# Reading mutations in a minibinder for CutA

The target is the bacterial divalent-cation tolerance protein CutA: MRAHAYAVVLVTAPTGEAERLARLVIERELAACVNLIPGVRSLYRWEGRLCEDAEVVLVIKTRLALVATLCDQLVAAHPYDLPEVIALPIVAGHGPYLQWLGAATVAGAGPDEDGGVPPA

The starting binder has 70 residues: PPEVDDSEEGQIRRAERAFRVVAKENPEAGRAMRRLIEKDPEEAVKLLIKWARGEINYRELYEEARRALQ

Here is the predicted structure of the unmutated complex.
Amino acid sequence: MRAHAYAVVLVTAPTGEAERLARLVIERELAACVNLIPGVRSLYRWEGRLCEDAEVVLVIKTRLALVATLCDQLVAAHPYDLPEVIALPIVAGHGPYLQWLGAATVAGAGPDEDGGVPPA
Amino acid sequence: PPEVDDSEEGQIRRAERAFRVVAKENPEAGRAMRRLIEKDPEEAVKLLIKWARGEINYRELYEEARRALQ
Repeated sequence: MRAHAYAVVLVTAPTGEAERLARLVIERELAACVNLIPGVRSLYRWEGRLCEDAEVVLVIKTRLALVATLCDQLVAAHPYDLPEVIALPIVAGHGPYLQWLGAATVAGAGPDEDGGVPPA
Repeated sequence: PPEVDDSEEGQIRRAERAFRVVAKENPEAGRAMRRLIEKDPEEAVKLLIKWARGEINYRELYEEARRALQ
């Protein structure tokens, strides 16, 4: 199991939305694990003004092959027009944990539940 | 820059993002949703937002779209 086959995806979300986003990616088997880090202060410039928000950071662990689909679905689910969704490769880690991470996720949508729409 | 947009325009933008994902990942649901967008765009927006939020899955999205097209 190669370490570079895995990724961390970082998402910043408003406090009221963070758990929904985390549950979404876990339930859809697009991620193995999500840490929710509360108490984040986000500082940024928007339309010429310095802005500050209280937010939550999601630390999402998944297979690198799933990152594109995961990010697309996160952006679609996110309440912001320009959401922070960024991915970083995992270059090394504890082998048994990474092996569990791979076994806990599925390539693409699940084949028998959401991956195909059966004929009517 | 994060900004919560609950307006009708914001909901339409979110539904459009969701539709692009649906059409790419599940072509059969995408085709049903394309037809529903033409017939009843308000219902299509509701369903796409429900799907995007995780309230319904691809199978449920397809079935609801088919029902709405009848």

The site on CutA includes a helical surface (Arg20, Arg28, Thr69, Asp72, Gln73, Ala76), strand residues (Tyr44, Trp46, Asp53, Glu55) and a loop from His78 to Leu82. All structures and binding effects here are computed predictions, not experimental findings.

Each candidate mutates the baseline, the best binder so far. At first this is the starting design, which the model cannot place reliably on CutA.

## R17E/E28D/R53Y

Binder Arg17, Glu28 and Arg53 lie in the first, second and third helices, with no known partners. Quick check: predicted gain, loss or wash?

Loss. The candidate has no dependable position either, so contacts cannot explain it.

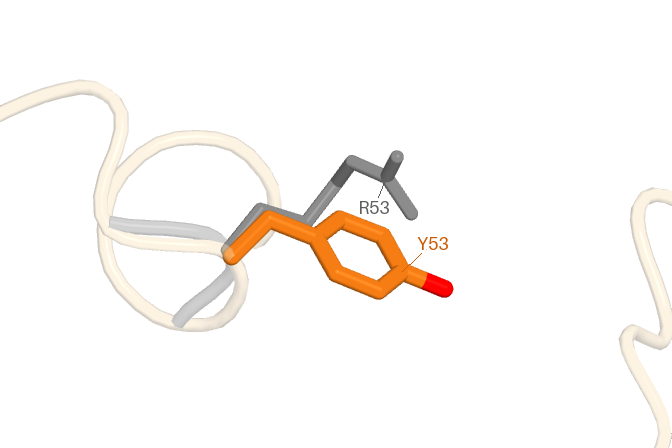
R53Y in superimposed designs, with old side chains gray, new ones orange and target residues blue, though none is near enough to appear here. These views use one predicted model apiece and draw its polar contacts as dashes; only those that persist from model to model count as bonds in the text.

## E25K/E28D/A52R

Binder Glu25, in the first helix, and Ala52, in the third, also lack known partners, like Glu28. True or false: this strengthens predicted binding.

False; it gets weaker. The added positive charge comes with no settled interface.

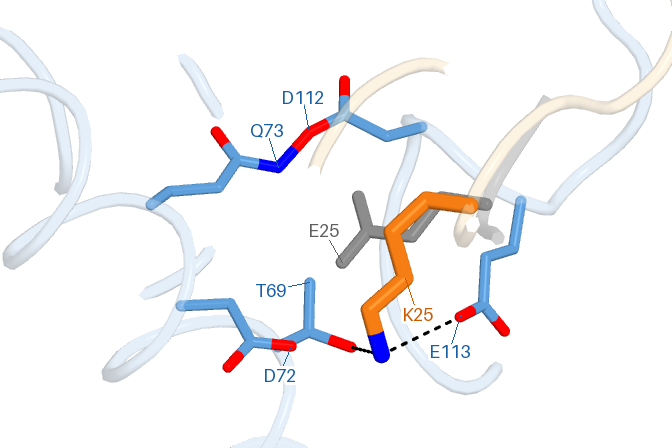
E25K with target Thr69, Asp72 and Gln73.

## P2R/W51R/Y58M

These mutations replace ring-bearing residues in the binder's N-terminal tail, third helix and fourth helix, none with established contacts. True or false: the candidate is predicted to bind less well than the baseline.

True. Its placement remains uncertain, as does the cause.

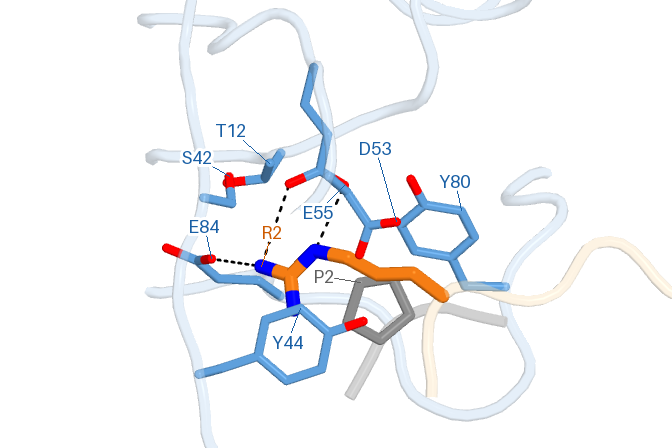
P2R with target Tyr44, Asp53, Glu55 and Tyr80.

## R13P/E25Q/A52L/R53I

Four helical binder residues without known partners change, three of them losing a charge. Gain, loss or wash?

A predicted loss, again with no defined interface. Proline may disturb the first helix, but its effect is not isolated.

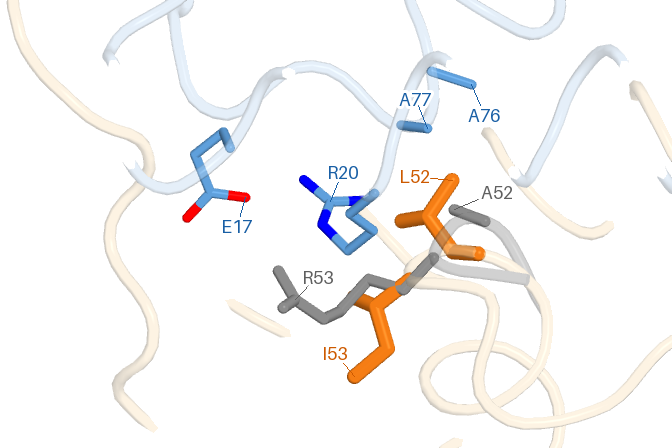
A52L/R53I with target Glu17, Arg20, Ala76 and Ala77.

## P2F/E25L/E60Q

Binder Pro2 and Glu25 become large hydrophobic residues, and Glu60 in the fourth helix turns neutral. None has assigned contacts yet. True or false: predicted binding strengthens.

True, greatly, and this becomes the baseline. A defined interface appears: binder Phe2 rests against target Tyr44, Trp46 and Tyr80 and makes a backbone hydrogen bond with Asp81. Binder Leu25 meets target Leu30 and Thr69, while Gln60 finds no lasting partner. Covering two greasy patches plausibly anchors the binder, though the credit belongs to the set.

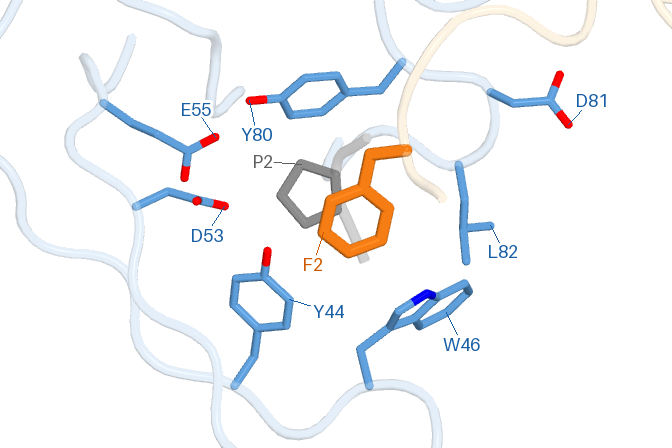
P2F with target Tyr44, Trp46, Tyr80 and Asp81.

## A52K/R53Q/R59L

Binder Ala52 sits against target Ala76, and its backbone bonds to Gln73. The backbone of binder Arg53 bonds to target Arg20, while Arg59 has no regular contact. True or false: the candidate falls short of the baseline.

True; predicted binding is far weaker, and the binder loses its defined position. Lysine may be too bulky for the snug alanine site.

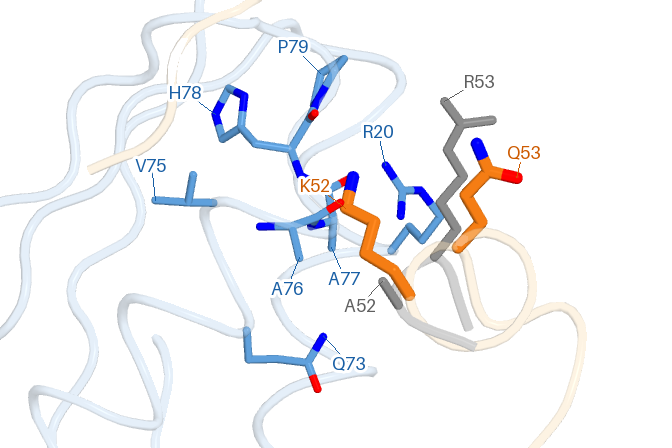
A52K/R53Q overlaid near target Arg20, Gln73 and Ala76.

## R14I/R17Y/W51Y/Y58M

Binder Arg14 hydrogen-bonds to the target backbone at Ala76, His78 and Tyr80. Binder Arg17 forms a salt bridge with target Asp72 and touches Val75. Binder Trp51 leans on target Arg28 and Gln73, and Tyr58 is unengaged. Gain, loss or wash?

A large predicted loss, with no reliable docking. Isoleucine cannot donate side-chain hydrogen bonds and tyrosine cannot keep the salt bridge, so both are suspects.

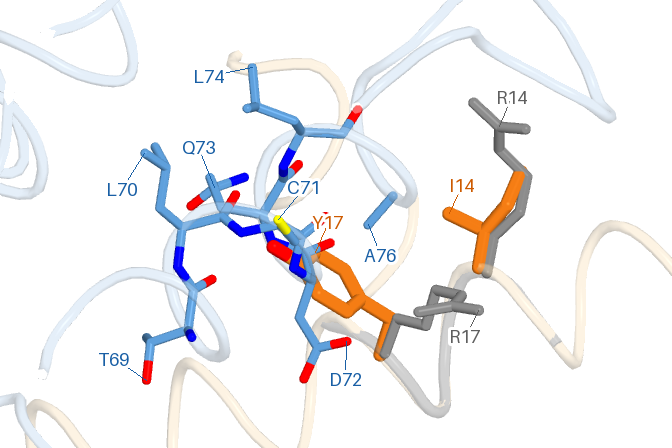
R14I/R17Y overlaid near target Asp72, Gln73 and Ala76.

## R17K/L25V/R59F

Binder Arg17 pairs with target Asp72, Leu25 covers target Leu30 and Thr69, and Arg59 has no stable partner. True or false: these mutations improve predicted binding.

False; it drops sharply and the placement becomes uncertain. Lysine and valine preserve charge and greasiness, but their shorter reach may matter. The new phenylalanine could also contribute.

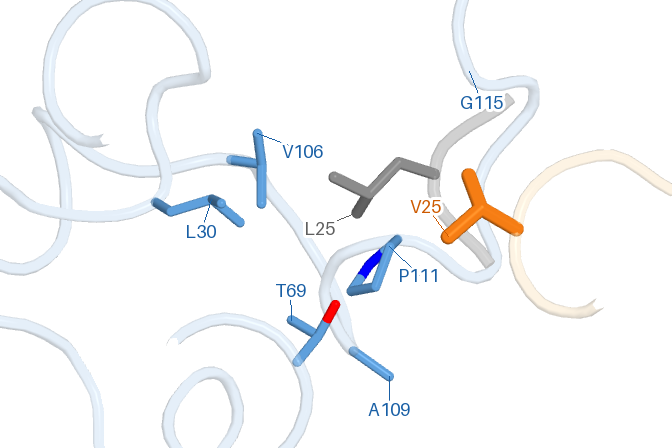
L25V with target Leu30, Thr69 and Val106.

## E3D/R14W/R20Y/E28I

Binder Glu3 grazes the target loop that Arg14 hydrogen-bonds to. Binder Arg20 pairs with target Asp72, and Glu28 is unengaged. True or false: the candidate is predicted to bind less well.

True, by a wide margin, and no clear interface survives. Aromatic rings are probably poor substitutes for positive charges facing backbone oxygens and an aspartate.

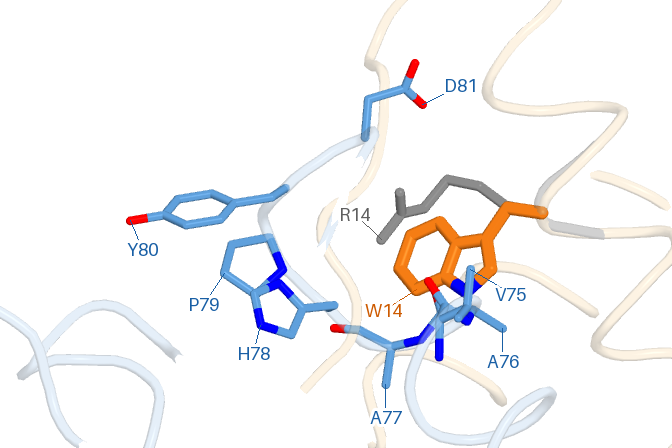
R14W overlaid near target Ala76, His78 and Tyr80.

## V4K/A18M/E28S/R53V

Binder Val4 lies against target Pro79, backbone bonded to backbone, and Ala18 brushes target Ala76. Binder Glu28 has no partner, while the backbone of Arg53 bonds to target Arg20. Gain, loss or wash?

A heavy predicted loss, leaving the binder without a settled position. Methionine might crowd the helical surface, but any of the four could be responsible.

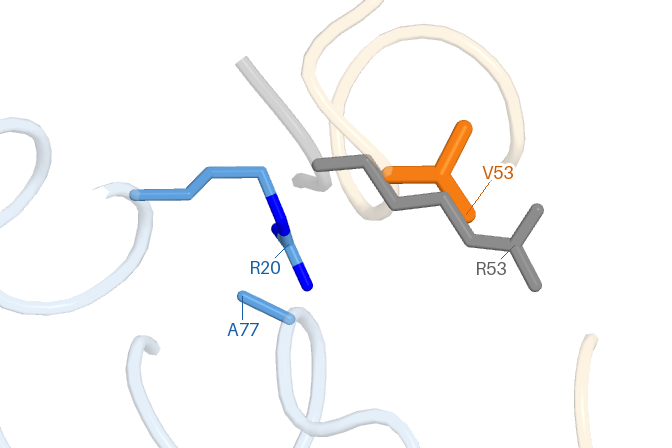
R53V overlaid near target Arg20 and Ala77.

## R14K

Binder Arg14, which bonds to the target backbone at Ala76, His78 and Tyr80, becomes a slimmer positive residue. True or false: this strengthens predicted binding.

True, and the candidate becomes the baseline. Lys14 keeps the bonds to target His78 and Tyr80 and now packs against Ala76. The binder's tail adjusts: Asp5 gains a backbone bond with target Pro79, while Phe2 loses its bond to Asp81 and Val4 its packing on Pro79. Lysine's compact tip may fit better among the backbone oxygens at this helix end.

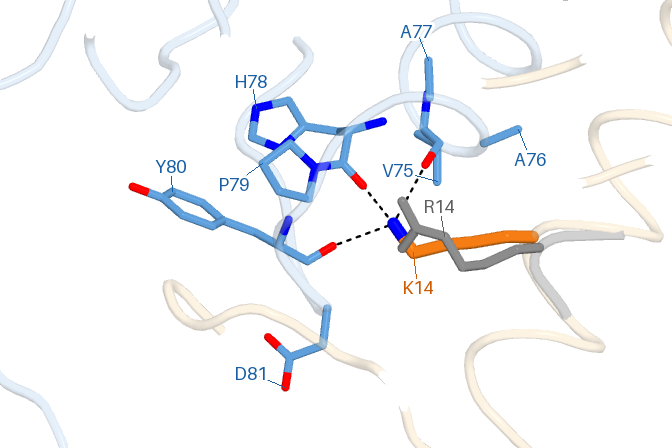
R14K with target Ala76, His78 and Tyr80.

## R53E

In this baseline, binder Arg53 forms a salt bridge with target Glu17. Its backbone bonds to target Arg20, whose like charge lies close by. True or false: reversing the charge leaves predicted binding below the baseline.

True, far below. Glu53 retains the backbone bond, but the salt bridge disappears, as do the bonds from binder Lys14 and Asp5 to the target loop. Repulsion from target Glu17 may shift the binder.

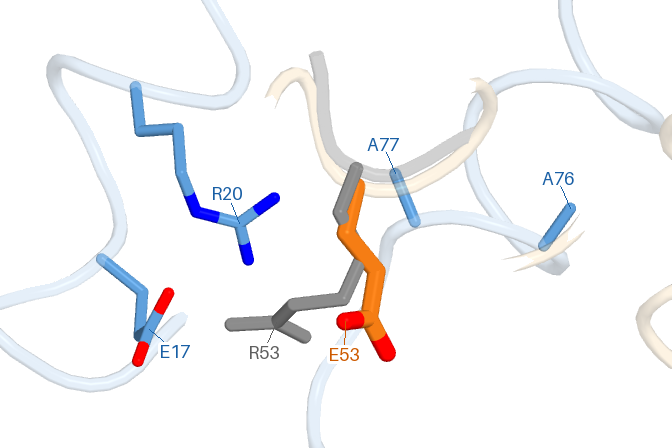
R53E with target Glu17 and Arg20.

## F19L

Binder Phe19, in the first helix, makes no consistent contact with CutA. Gain, loss or wash?

A predicted wash, so Phe19 stays. Leucine is also unengaged and probably fills a similar hydrophobic role. Binder Leu25 slips off target Thr69 at no evident cost.

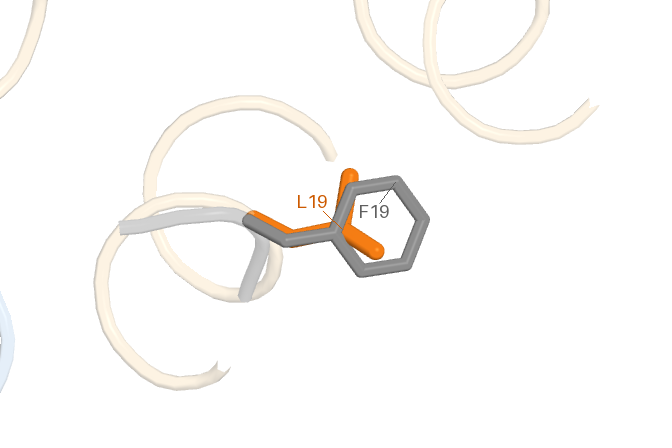
F19L, with no target residue close enough to draw.

## F2K/E3Q/I12V/W51Y

Binder Phe2 rests on target Tyr44 and Tyr80, Glu3 makes a backbone bond with target Asp81, and Ile12 has no partner. Binder Trp51 touches target Arg28 and Gln73. True or false: predicted binding improves.

True, and all four carry forward. Binder Lys2 still lies along both tyrosines and adds salt bridges to target Asp53 and Glu55. Its hydrocarbon stem and charged tip seem suited to this mixed patch, although it is not tested alone. Binder Gln3 keeps the backbone bond, Val12 stays unengaged, Tyr51 holds only target Arg28, and Leu25 loses target Thr69.

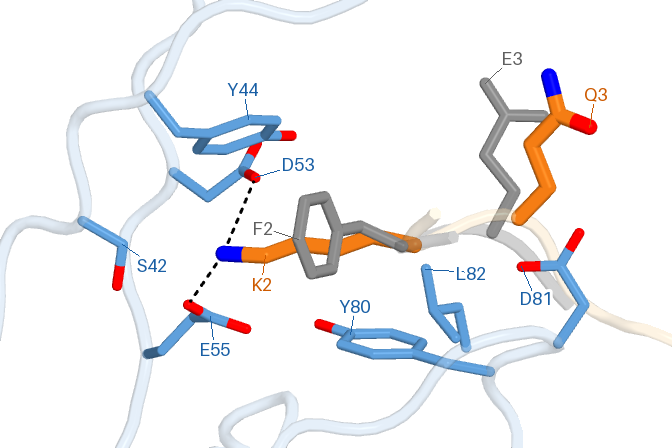
F2K/E3Q with target Tyr44, Asp53, Glu55, Tyr80 and Asp81.

## P1K/K2E/R17E/K24R

Binder Pro1 nestles against target Tyr44, Trp46 and Leu82. Binder Lys2 pairs with target Asp53 and Glu55, Arg17 with Asp72, and Lys24 touches Thr69 and Ala109. True or false: the candidate binds less well in the model.

True, much less well, and its docking becomes unreliable. Both new glutamates would face acidic target residues, making repulsion a likely contributor.

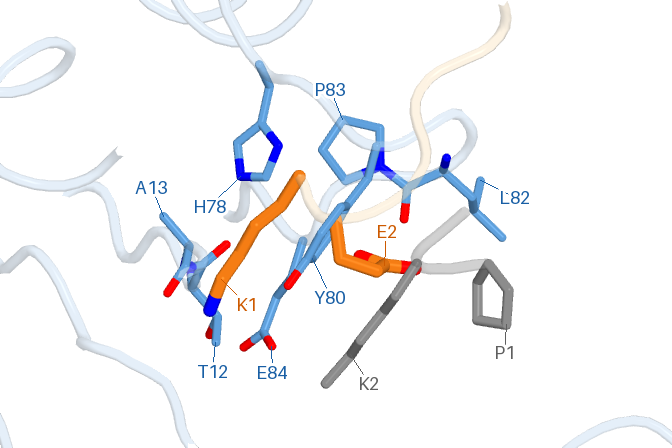
P1K/K2E overlaid near target His78, Tyr80, Leu82 and Glu84.

## Y51W

Binder Tyr51 packs against target Arg28 and bonds to it through the backbone. With tryptophan restored, is it a gain, loss or wash?

A predicted wash, so Tyr51 stays. Trp51 keeps those contacts and reaches target Gln73, while binder Leu25 regains target Thr69. Either ring seems adequate, suggesting that the earlier gain came from the mutations accompanying W51Y.

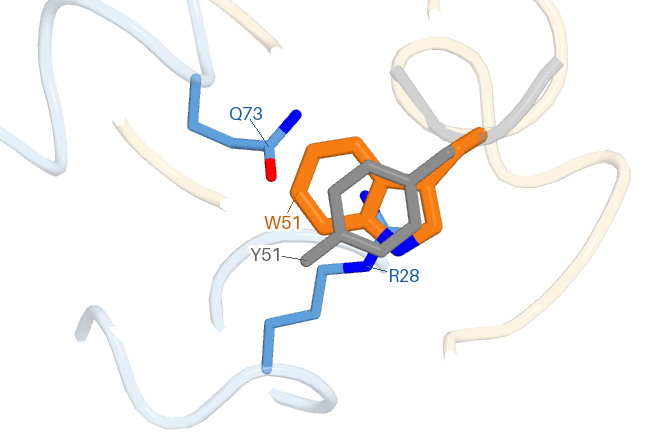
Y51W with target Arg28 and Gln73.

## R53H

Binder Arg53 now holds only its backbone bond to target Arg20. True or false: histidine strengthens predicted binding.

False; it is essentially unchanged, and Arg53 stays. His53 keeps the bond and touches target Ala77. Since histidine is usually neutral, glutamate's earlier cost may reflect added negative charge more than the missing arginine.

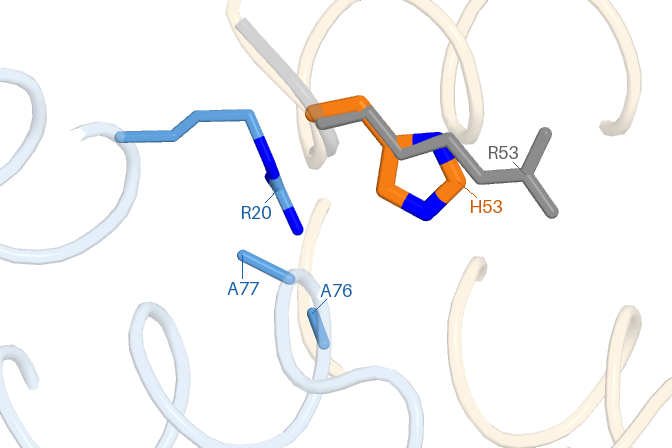
R53H with target Arg20 and Ala77.

## K2R/K14R/A15G/E64A

Binder Lys2 spans the target's tyrosines and acids, while Lys14 touches target Ala76 and bonds to the His78 backbone. Binder Ala15 and Glu64 have no steady partners. True or false: predicted binding falls below the baseline.

True, steeply, and no clear interface remains. K14R undoes an isolated gain, and glycine may loosen the first helix, but their shares cannot be separated.

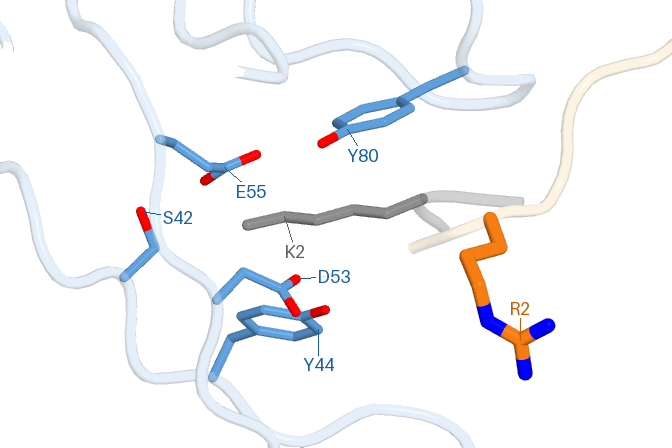
K2R with target Tyr44, Asp53, Glu55 and Tyr80.

## What CutA wants from a binder

The best design carries P2K/E3Q/I12V/R14K/E25L/W51Y/E60Q and has a confidently modelled interface, with predicted binding far above the start: PKQVDDSEEGQVRKAERAFRVVAKLNPEAGRAMRRLIEKDPEEAVKLLIKYARGEINYRQLYEEARRALQ

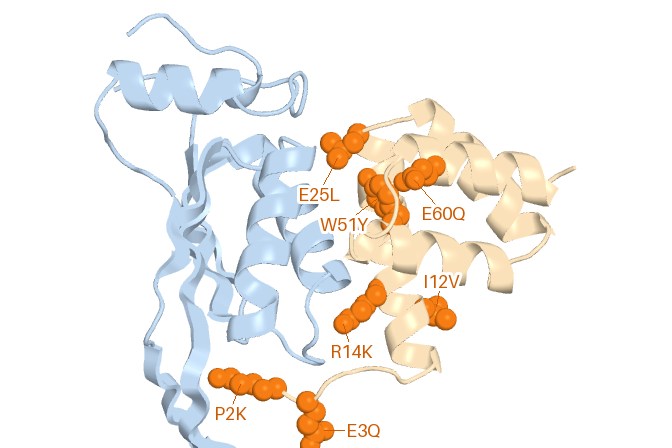
The final complex, with CutA pale blue, the binder pale orange and side chains that differ from the start as orange spheres.

The predictions favor a binder tail that lays Pro1 against the target's aromatic patch, extends Lys2 to target Asp53 and Glu55, and pairs its backbone with the target loop at positions 3 and 5.

In the binder's first helix, they favor lysine over arginine at 14, the one gain traced to a single mutation. Binder Arg17 and Arg20 offer positive charge to target Asp72, Val21 packs on the same target helix, Lys24 reaches target Ala109, and Leu25 covers target Leu30. Farther along, the binder keeps a small Ala52, accepts tyrosine or tryptophan at 51 and arginine or histidine at 53, and bonds to target Arg20, Arg28 and Gln73 through its backbone.

The predictions argue most directly against glutamate at binder position 53. More tentatively, because these mutations come in groups, they discourage acids at 2 and 17, uncharged replacements at 14, 17 and 20, a shorter side chain at 25, and extra bulk at 52.